# Side-chain substitutions in a minibinder against DisA

The target is the bacterial DNA integrity scanning protein DisA.

Target sequence: MSDRGRDNVEILRSFAPGTLLRQGTELIVRQGTGALILLGSGSKVDRVSSGGFSLDGADFTAQRVAEVAKMDGGIVVDTDTMTITRVNVQFIPDPTIETIETGTRFRTAERLARQTGLPVLAISEERRATATVFIGEQSFGLRSPTDLFGQANQALNSLERLRRRVSDAEHGLTRAEADGVVTVRNVVVLLQRAAYVHRVYEGLSSLLVELGREAALIDIQANDIVEGVRTVGDLVYADYLPKGKRKTVSAIGMLSTVPMDDLQSGYRVAQELGLGPLENSVEPRGLRVLAGVPRLPDAVRGALLRHFESYRDLVGASVAELEQVEGVGRSRAHHIRSYLQRVERLASPLGDV

Starting binder sequence: DDDDEEIFKLLDRLADNPDDAEEVVAQIIRKLQRTGNEPFFRLVLELVFISLVELVEDSDEDNESLQALLDPFKGVYRSIVS

The predicted pose of the binder on its target:
Amino acid sequence: MSDRGRDNVEILRSFAPGTLLRQGTELIVRQGTGALILLGSGSKVDRVSSGGFSLDGADFTAQRVAEVAKMDGGIVVDTDTMTITRVNVQFIPDPTIETIETGTRFRTAERLARQTGLPVLAISEERRATATVFIGEQSFGLRSPTDLFGQANQALNSLERLRRRVSDAEHGLTRAEADGVVTVRNVVVLLQRAAYVHRVYEGLSSLLVELGREAALIDIQANDIVEGVRTVGDLVYADYLPKGKRKTVSAIGMLSTVPMDDLQSGYRVAQELGLGPLENSVEPRGLRVLAGVPRLPDAVRGALLRHFESYRDLVGASVAELEQVEGVGRSRAHHIRSYLQRVERLASPLGDV
Amino acid sequence: DDDDEEIFKLLDRLADNPDDAEEVVAQIIRKLQRTGNEPFFRLVLELVFISLVELVEDSDEDNESLQALLDPFKGVYRSIVS
Repeated sequence: MSDRGRDNVEILRSFAPGTLLRQGTELIVRQGTGALILLGSGSKVDRVSSGGFSLDGADFTAQRVAEVAKMDGGIVVDTDTMTITRVNVQFIPDPTIETIETGTRFRTAERLARQTGLPVLAISEERRATATVFIGEQSFGLRSPTDLFGQANQALNSLERLRRRVSDAEHGLTRAEADGVVTVRNVVVLLQRAAYVHRVYEGLSSLLVELGREAALIDIQANDIVEGVRTVGDLVYADYLPKGKRKTVSAIGMLSTVPMDDLQSGYRVAQELGLGPLENSVEPRGLRVLAGVPRLPDAVRGALLRHFESYRDLVGASVAELEQVEGVGRSRAHHIRSYLQRVERLASPLGDV
Repeated sequence: DDDDEEIFKLLDRLADNPDDAEEVVAQIIRKLQRTGNEPFFRLVLELVFISLVELVEDSDEDNESLQALLDPFKGVYRSIVS
């Protein structure tokens, strides 16, 4: 187990839009001077630094770091005290350290980060200036807040599109349930699409880390989509779970570690979830249909599922038959009957096919 | 950046219309190779993968040209995420 991934997230949060380091970065990008900034203090810094001027701990401001970035050479910032400590530094990392970067500044930055273990910010001088944070053997591009926000919003649009495909699969499953023609394939398609939503959410979540506080609304919207899809997926999986697996692990959780090229295989998904051959006829327990009945207590829902031997018996039950169930009086029985009739009517939509 | 916005426009074209899927995928990959943004790169690759799978599924008949595009893409995807 490694804490470096967690440490990297914390370092990257210090560069999120609105932070002092990000404000400094943005000013340097705008002025077009480039920069090479080593974030740290102590002997690790001293060993790779030559020349320049030592400051007596000048407070870091975006304006000050941008001003000193106009000088040749590198800058040292102590992030524990948030002070600029050295300017005009010649950084001399070990030249035998391998680098995949082009250009002297970015190659130096990569070597510095690998050698010192300290974060290094490199900003190019180009018209489309790039800013990259090097941390150990990894690098992370800093995009403008506008670009990052655009990426996140577009990814959210993609996530919403995928959510709609889950809804389409759920609609199709409801039709198949009403017609009595459900196969394992119908179930797998829904659960597979739910897994795609989750996978894309994980990717979007990674982008949102870099946005920090400005991503809060996008994060709320994305999480709402994922939770809604997970809820539907859990109900569907529970409805079709083989006997003996009643307390469920989430279907999305089980699929979360499956490689994408296996995830696209309905056979592999059915196998992973223990659902059997894709063409097998199956019938739901009735958990999902009963979950939609307004104000139906969990205990009554359970009693209904225990009382009726099959889904067909449940959805075809008369008011009188429903009243036989513990916790179901006349009013509740009419409520349930009315709801089940509505579900059947909506499953046969006008102009279907 | 305008390149990022173009990538998502290309993703929308891919998801909605398979007419030029091979060219669209090629453009997305070329633009991604220039970004250097690992989390964004991985996200877009997953979206391309999912879109291609959905296009194959939604085809009225077996679409050999879409399958021929999907199969090599699996190799590219594996090499990048593994």

All structures and binding outcomes here are computed predictions, with no experimental measurements behind them.

## Helices 1 and 3 at the interface

The first mutant combines Glu46→Lys and Glu54→Ala, and its predicted hold on the target is looser. Both positions lie in binder helix 3 (residues numbered above 82 always belong to the target). Glu46 packs against Arg199 and Met260, whereas lysine keeps only Met260. Alanine at 54 still touches Arg165 but cannot form the glutamate's salt bridges to Arg161 and Arg165. New salt bridges elsewhere apparently do not compensate, and the starting design remains the parent sequence, the best so far.

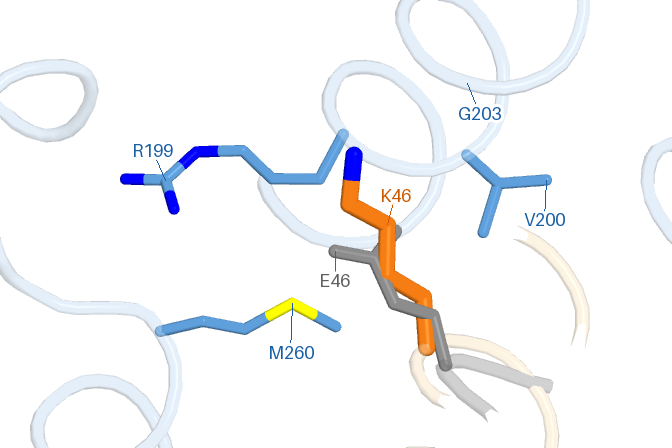
Glu46→Lys beside target Arg199, Val200, Gly203 and Met260, with the old side chain gray, the new one orange and target residues blue. In every panel, a dashed line is a polar contact in that particular model; the text follows the consensus of the predictions, so the two can differ.

Put simply, Ala15→Val with Phe49→Tyr is predicted to make the binder stick more tightly. Val15, in helix 1, packs against the target's Arg161 as alanine does. Tyr49, in helix 3, preserves the ring's contacts with Met260 and Gln264 and adds a hydrogen bond to Asp261. A hydroxyl plausibly suits this partly polar patch, although the larger valine may also contribute. This mutant becomes the parent sequence.

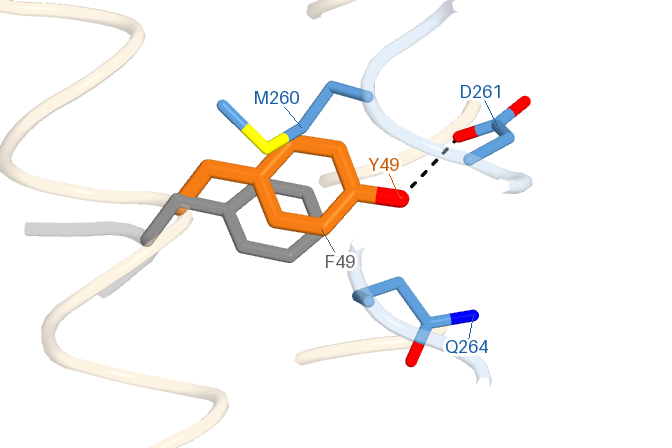
Phe49→Tyr with target Met260, Asp261 and Gln264.

The binder with Phe8→Met, Asp12→Asn and Asn37→Ser is expected to underperform the parent sequence. In helix 1, Phe8 lies against the target's Gln151, Gln154 and Ala155, and the narrower methionine loses Gln151. Asn12 gains a hydrogen bond to Gln154, while loop residue 37 gives up a marginal contact with Glu210. Reduced packing at position 8 may outweigh the new bond, and the substitutions are dropped.

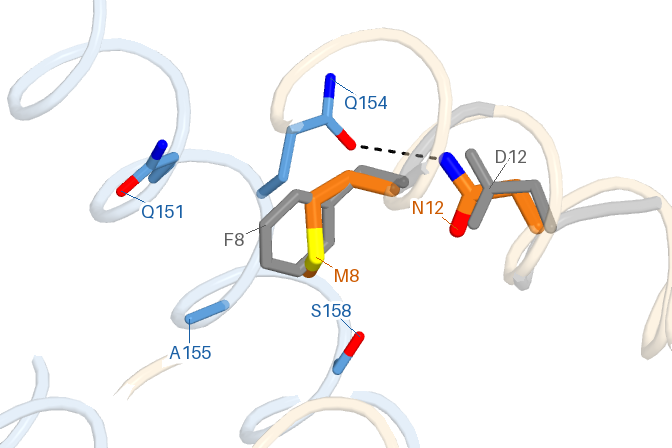
Phe8→Met and Asp12→Asn with target Gln151, Gln154, Ala155 and Ser158.

Relative to the parent sequence, Asp4→Tyr, Leu43→Lys and Tyr77→Phe make the predicted interaction much weaker. The mutant cannot be placed reliably on the target, so only the old contacts offer clues. Asp4 hydrogen-bonds to Gln151, Tyr77 rests on Met260, and Leu43, in helix 3, covers Val200, Gly203 and Leu207. Putting a charge on that nonpolar surface is the likeliest cause, though it is not tested alone.

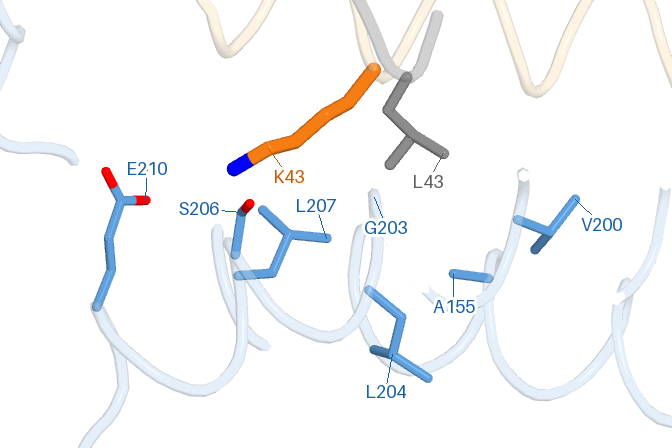
Leu43→Lys with target Val200, Gly203, Leu207 and their neighbors.

The Tyr49→Trp, Arg78→Lys mutant's engagement with the target likely fades. Tryptophan packs against Met260 and Asp261, but its hydrogen bond goes to Gln264 instead of Asp261. In helix 4, Lys78 retains the salt bridge to Asp261 without arginine's packing, and the binder's Tyr77 loses Met260. Although Lys74 adds a salt bridge to Asp261, the original pair seems to fit better and is retained.

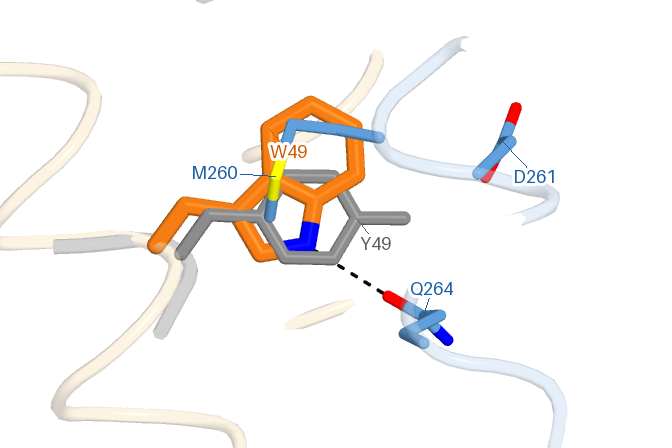
Tyr49→Trp with target Met260, Asp261 and Gln264.

The next change is Phe8→Trp with Glu46→Arg, and the predicted hold is far looser. No trustworthy binding geometry emerges. Tryptophan may be too bulky for Phe8's place against Gln151, Gln154 and Ala155, and Arg46 would bring a positive charge beside the target's Arg199. Either could be responsible, and neither is kept.

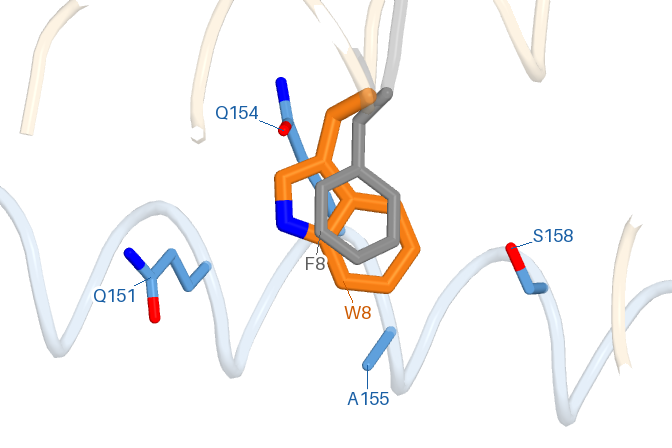
Phe8→Trp, laid onto the earlier design's pose, with target Gln151, Gln154, Ala155 and Ser158.

## Helix 3 and its surroundings

In short, Ile50→Val with Arg78→Ile makes the modelled binder stick much less tightly. Ile50 reaches the target's Leu162, Tyr196 and Met260, but valine, one carbon smaller, misses Met260. Ile78 only grazes Asp261 and cannot form arginine's salt bridge. Binder residues Leu43 and Tyr49 also lose some packing. Both nonpolar fit and charge pairing therefore appear to suffer, and the parent sequence stands.

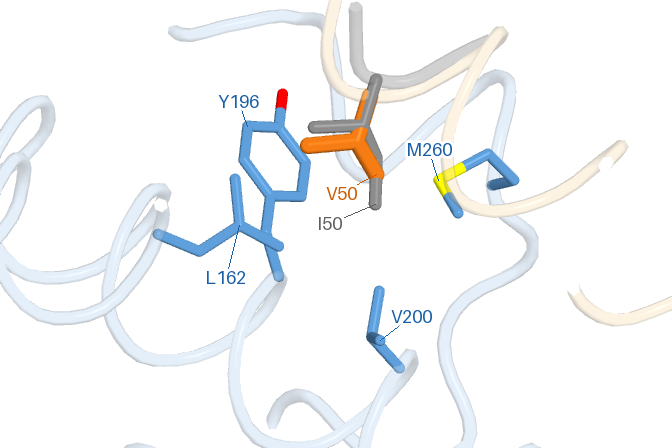
Ile50→Val with target Leu162, Tyr196, Val200 and Met260.

The binder with Phe40→Tyr and Leu47→Ser is predicted to fall far short of the parent sequence. Tyr40 keeps the target's Gln151 but exchanges Leu207 for Arg143. Leu47 packs against Ser158 and Val200, whereas the small, polar serine scarcely reaches Val200. The resulting gap beneath helix 3 is a plausible source of the loss, and the mutant is set aside.

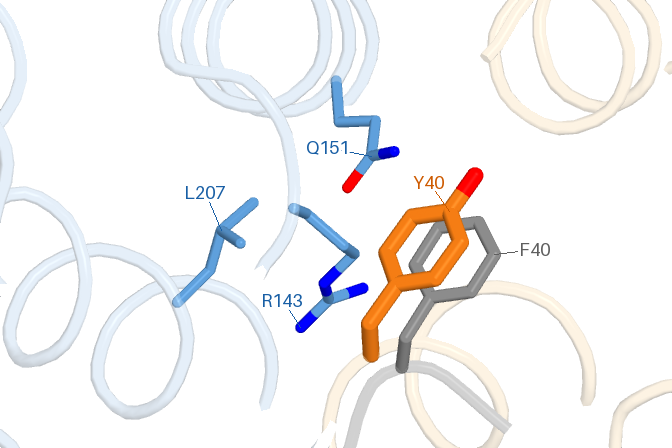
Phe40→Tyr with target Arg143, Gln151 and Leu207.

Compared with the parent sequence, Val15→Ser, Glu46→Asp and Glu54→Tyr leave the predicted interaction about as strong. Tyr54 trades two salt bridges for broad packing against the target's Leu162, Arg165, Arg193 and Tyr196. Ser15 largely withdraws from Arg161, which now pairs with the binder's Asp12, and Asp46 contacts Met260 in place of Arg199. Gains and losses may cancel, and none of the three is adopted here.

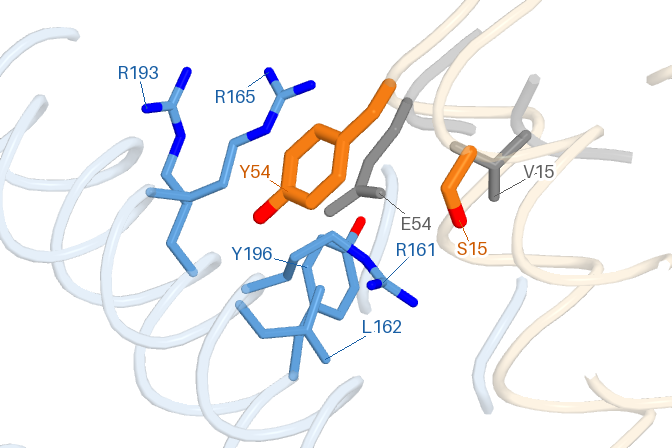
Glu54→Tyr and Val15→Ser with target Arg161, Leu162, Arg165, Arg193 and Tyr196.

With Val15→Tyr and Ile50→Met, the mutant's engagement with the target likely fades sharply. Tyr15 still lies against Arg161. Met50 keeps Tyr196 and Met260 but leaves Leu162 for Arg199 and Val200, and the whole binder shifts, with Glu46 gaining a salt bridge to Arg199. Branched isoleucine may seat the helix better than flexible methionine, or the bulky tyrosine may displace it. Both substitutions are discarded.

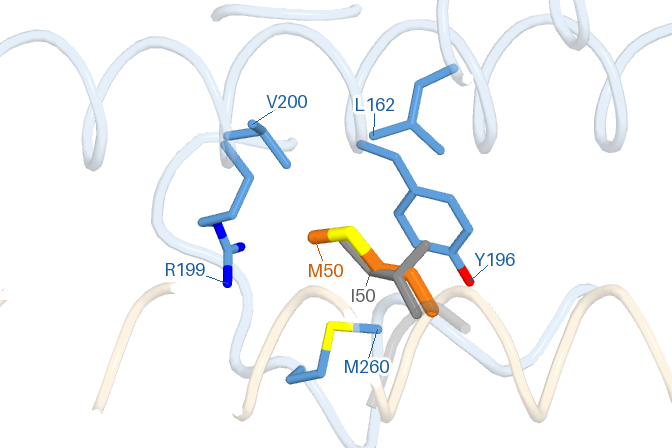
Ile50→Met with target Leu162, Tyr196, Arg199, Val200 and Met260.

Here the change is Glu38→Pro, Pro39→Ile and Tyr77→Lys, and the computed hold is much looser. At the start of helix 3, Pro38 gains contact with the target's Phe140, and Ile39 extends proline's faint touch on Ser206 into packing with Ser206, Leu207 and Glu210. Lys77, however, abandons Met260, and the binder's Phe8 loses Gln151. These losses, or strain from relocating the proline, may outweigh the added contacts, so the parent sequence is unchanged.

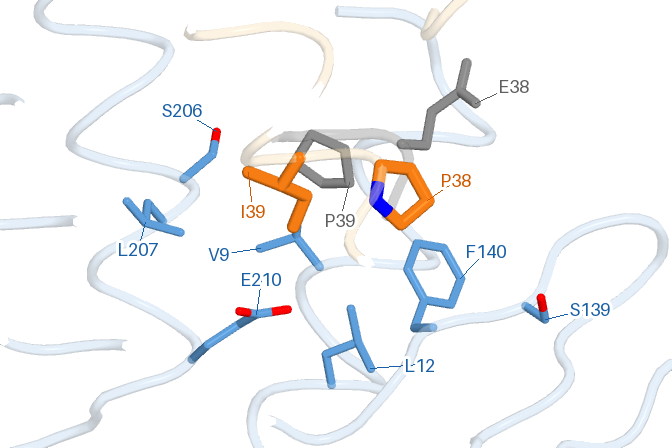
Pro39→Ile and Glu38→Pro with target Phe140, Ser206, Leu207 and Glu210 among the residues drawn.

Simply put, Asp2→Ser with Glu46→Leu is expected to make the binder stick more tightly. Position 2 has no stable target contact in either form. Glu46 packs only against Arg199, while leucine spans Arg199, Val200 and Met260. This suggests that the site favors a nonpolar side chain despite the nearby arginine, though the pair is not separated. Ile50 loses its contact with Met260, and both substitutions enter the parent sequence.

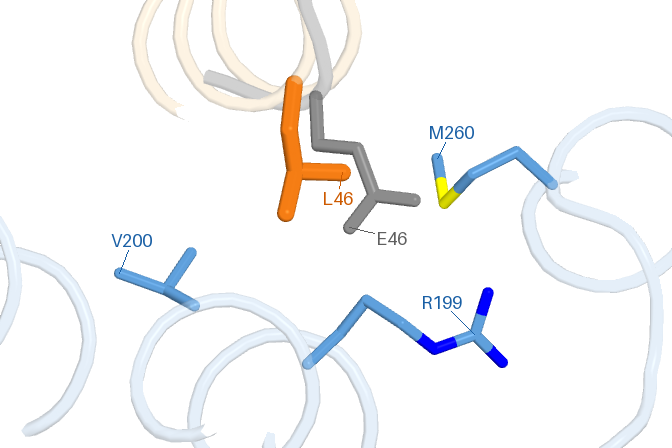
Glu46→Leu with target Arg199, Val200 and Met260.

## Helix 4 and the margins of the interface

The binder with Lys74→Glu and Arg78→Ala is predicted to underperform the parent sequence severely, and the model offers no dependable placement for it. In the parent sequence, Lys74 brushes the target's Asp261 and Gln264, and Arg78 forms a salt bridge with Asp261. Removing both positive charges and adding a negative one probably turns attraction into repulsion. The basic residues stay.

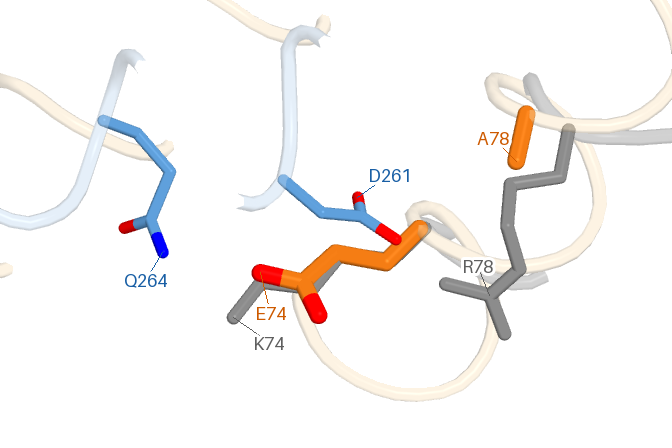
Arg78→Ala and Lys74→Glu, laid onto the earlier design's pose, with target Asp261 and Gln264.

Relative to the parent sequence, Glu5→Lys and Phe40→Lys make the modelled interaction neither stronger nor weaker. Lys5, in helix 1, just reaches the target's Asp147. Lys40 gives up packing on Gln151 and Leu207 and only skims Arg143, while several helix 1 contacts rearrange. The aromatic ring at 40 thus seems dispensable, but the mutant is not carried forward.

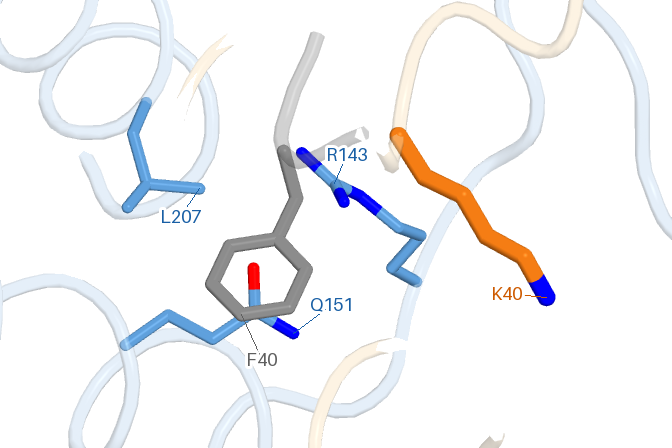
Phe40→Lys with target Arg143, Gln151 and Leu207.

The Gly36→Asp, Glu54→Tyr, Pro72→Glu mutant's engagement with the target likely intensifies. Loop residue Asp36 lightly touches Gly141 and Arg143, and position 72 in helix 4 has no steady contact before or after. Tyr54 again covers Leu162, Arg165, Arg193 and Tyr196, while the binder's Asp12 takes over the salt bridge to Arg161. Packing a ring against these side chains is the most visible explanation. The earlier, neutral Tyr54 mutant shows that any benefit depends on the accompanying residues. All three substitutions join the parent sequence.

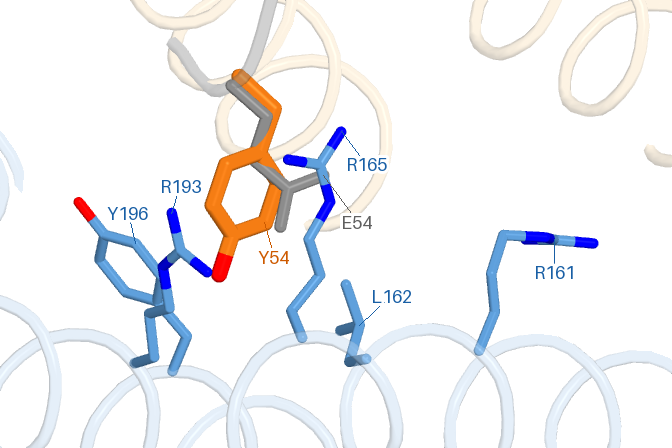
Glu54→Tyr with target Arg161, Leu162, Arg165, Arg193 and Tyr196.

The change to consider now is Leu11→Tyr, Thr35→Val and Val48→Thr, for which the predicted hold is looser. Tyr11 gains only glancing contact with the target's Ser158 and Arg161. Valine lacks the hydroxyl of loop residue Thr35 and loses its hydrogen bond to Arg143. Position 48 has no steady target contact, so any effect there may be on the binder's own fold. The mutant is not retained.

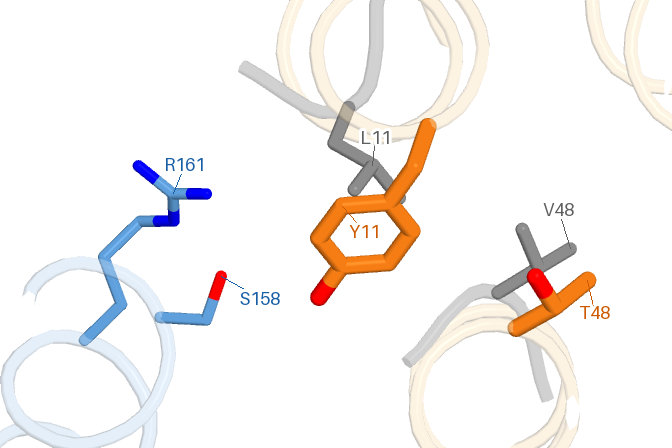
Leu11→Tyr and Val48→Thr with target Ser158 and Arg161.

In plain terms, Glu5→Ala with Phe40→Leu is predicted to leave the binder sticking about as before. Ala5 grazes the target's Gln154, and Leu40 keeps Leu207 but not Gln151. The binder's Asp4 also loses its contacts with Gln151, which suggests that this edge is forgiving. The parent sequence is kept.

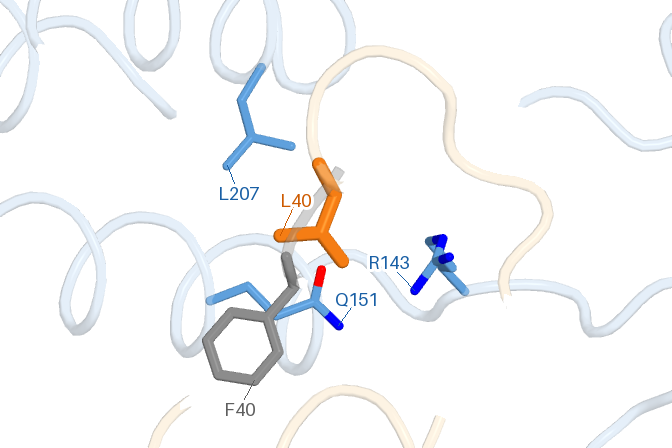
Phe40→Leu with target Arg143, Gln151 and Leu207.

## What DisA asks of a binder

The best design carries Asp2→Ser, Ala15→Val, Gly36→Asp, Glu46→Leu, Phe49→Tyr, Glu54→Tyr and Pro72→Glu. It is predicted to bind far better than the starting design, with a confidently modelled interface.

Best binder sequence: DSDDEEIFKLLDRLVDNPDDAEEVVAQIIRKLQRTDNEPFFRLVLLLVYISLVYLVEDSDEDNESLQALLDEFKGVYRSIVS

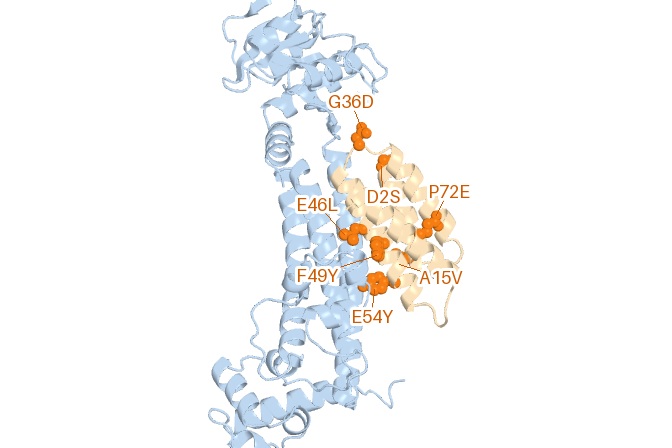
The whole final complex, with the target pale blue, the binder pale orange and side chains that differ from the start as orange spheres.

Because the substitutions come in groups, preferences at single positions are inferences. The predictions favor a nonpolar face on binder helix 3, with leucines at 43, 46 and 47 around the target's Val200 and isoleucine at 50 against Leu162 and Tyr196. They also favor aromatic rings around it: Tyr49 hydrogen-bonded to Asp261, Tyr54 across Arg165, Arg193 and Tyr196, Tyr77 on Met260, and Phe8 on Gln154 and Ala155.

At the rim, the favored design complements the target's charges. Binder Arg78 pairs with Asp261, while Asp12, Glu57 and Asp58 pair with Arg161, Arg193 and Arg165, respectively, and Thr35 hydrogen-bonds to Arg143. Binder positions 5 and 40 appear tolerant.

The predictions argue against lysine at 43 or 77, positive charge at 46, serine at 47, valine or methionine at 50, tryptophan at 8 or 49, and stripping positive charge from the binder near the target's Asp261.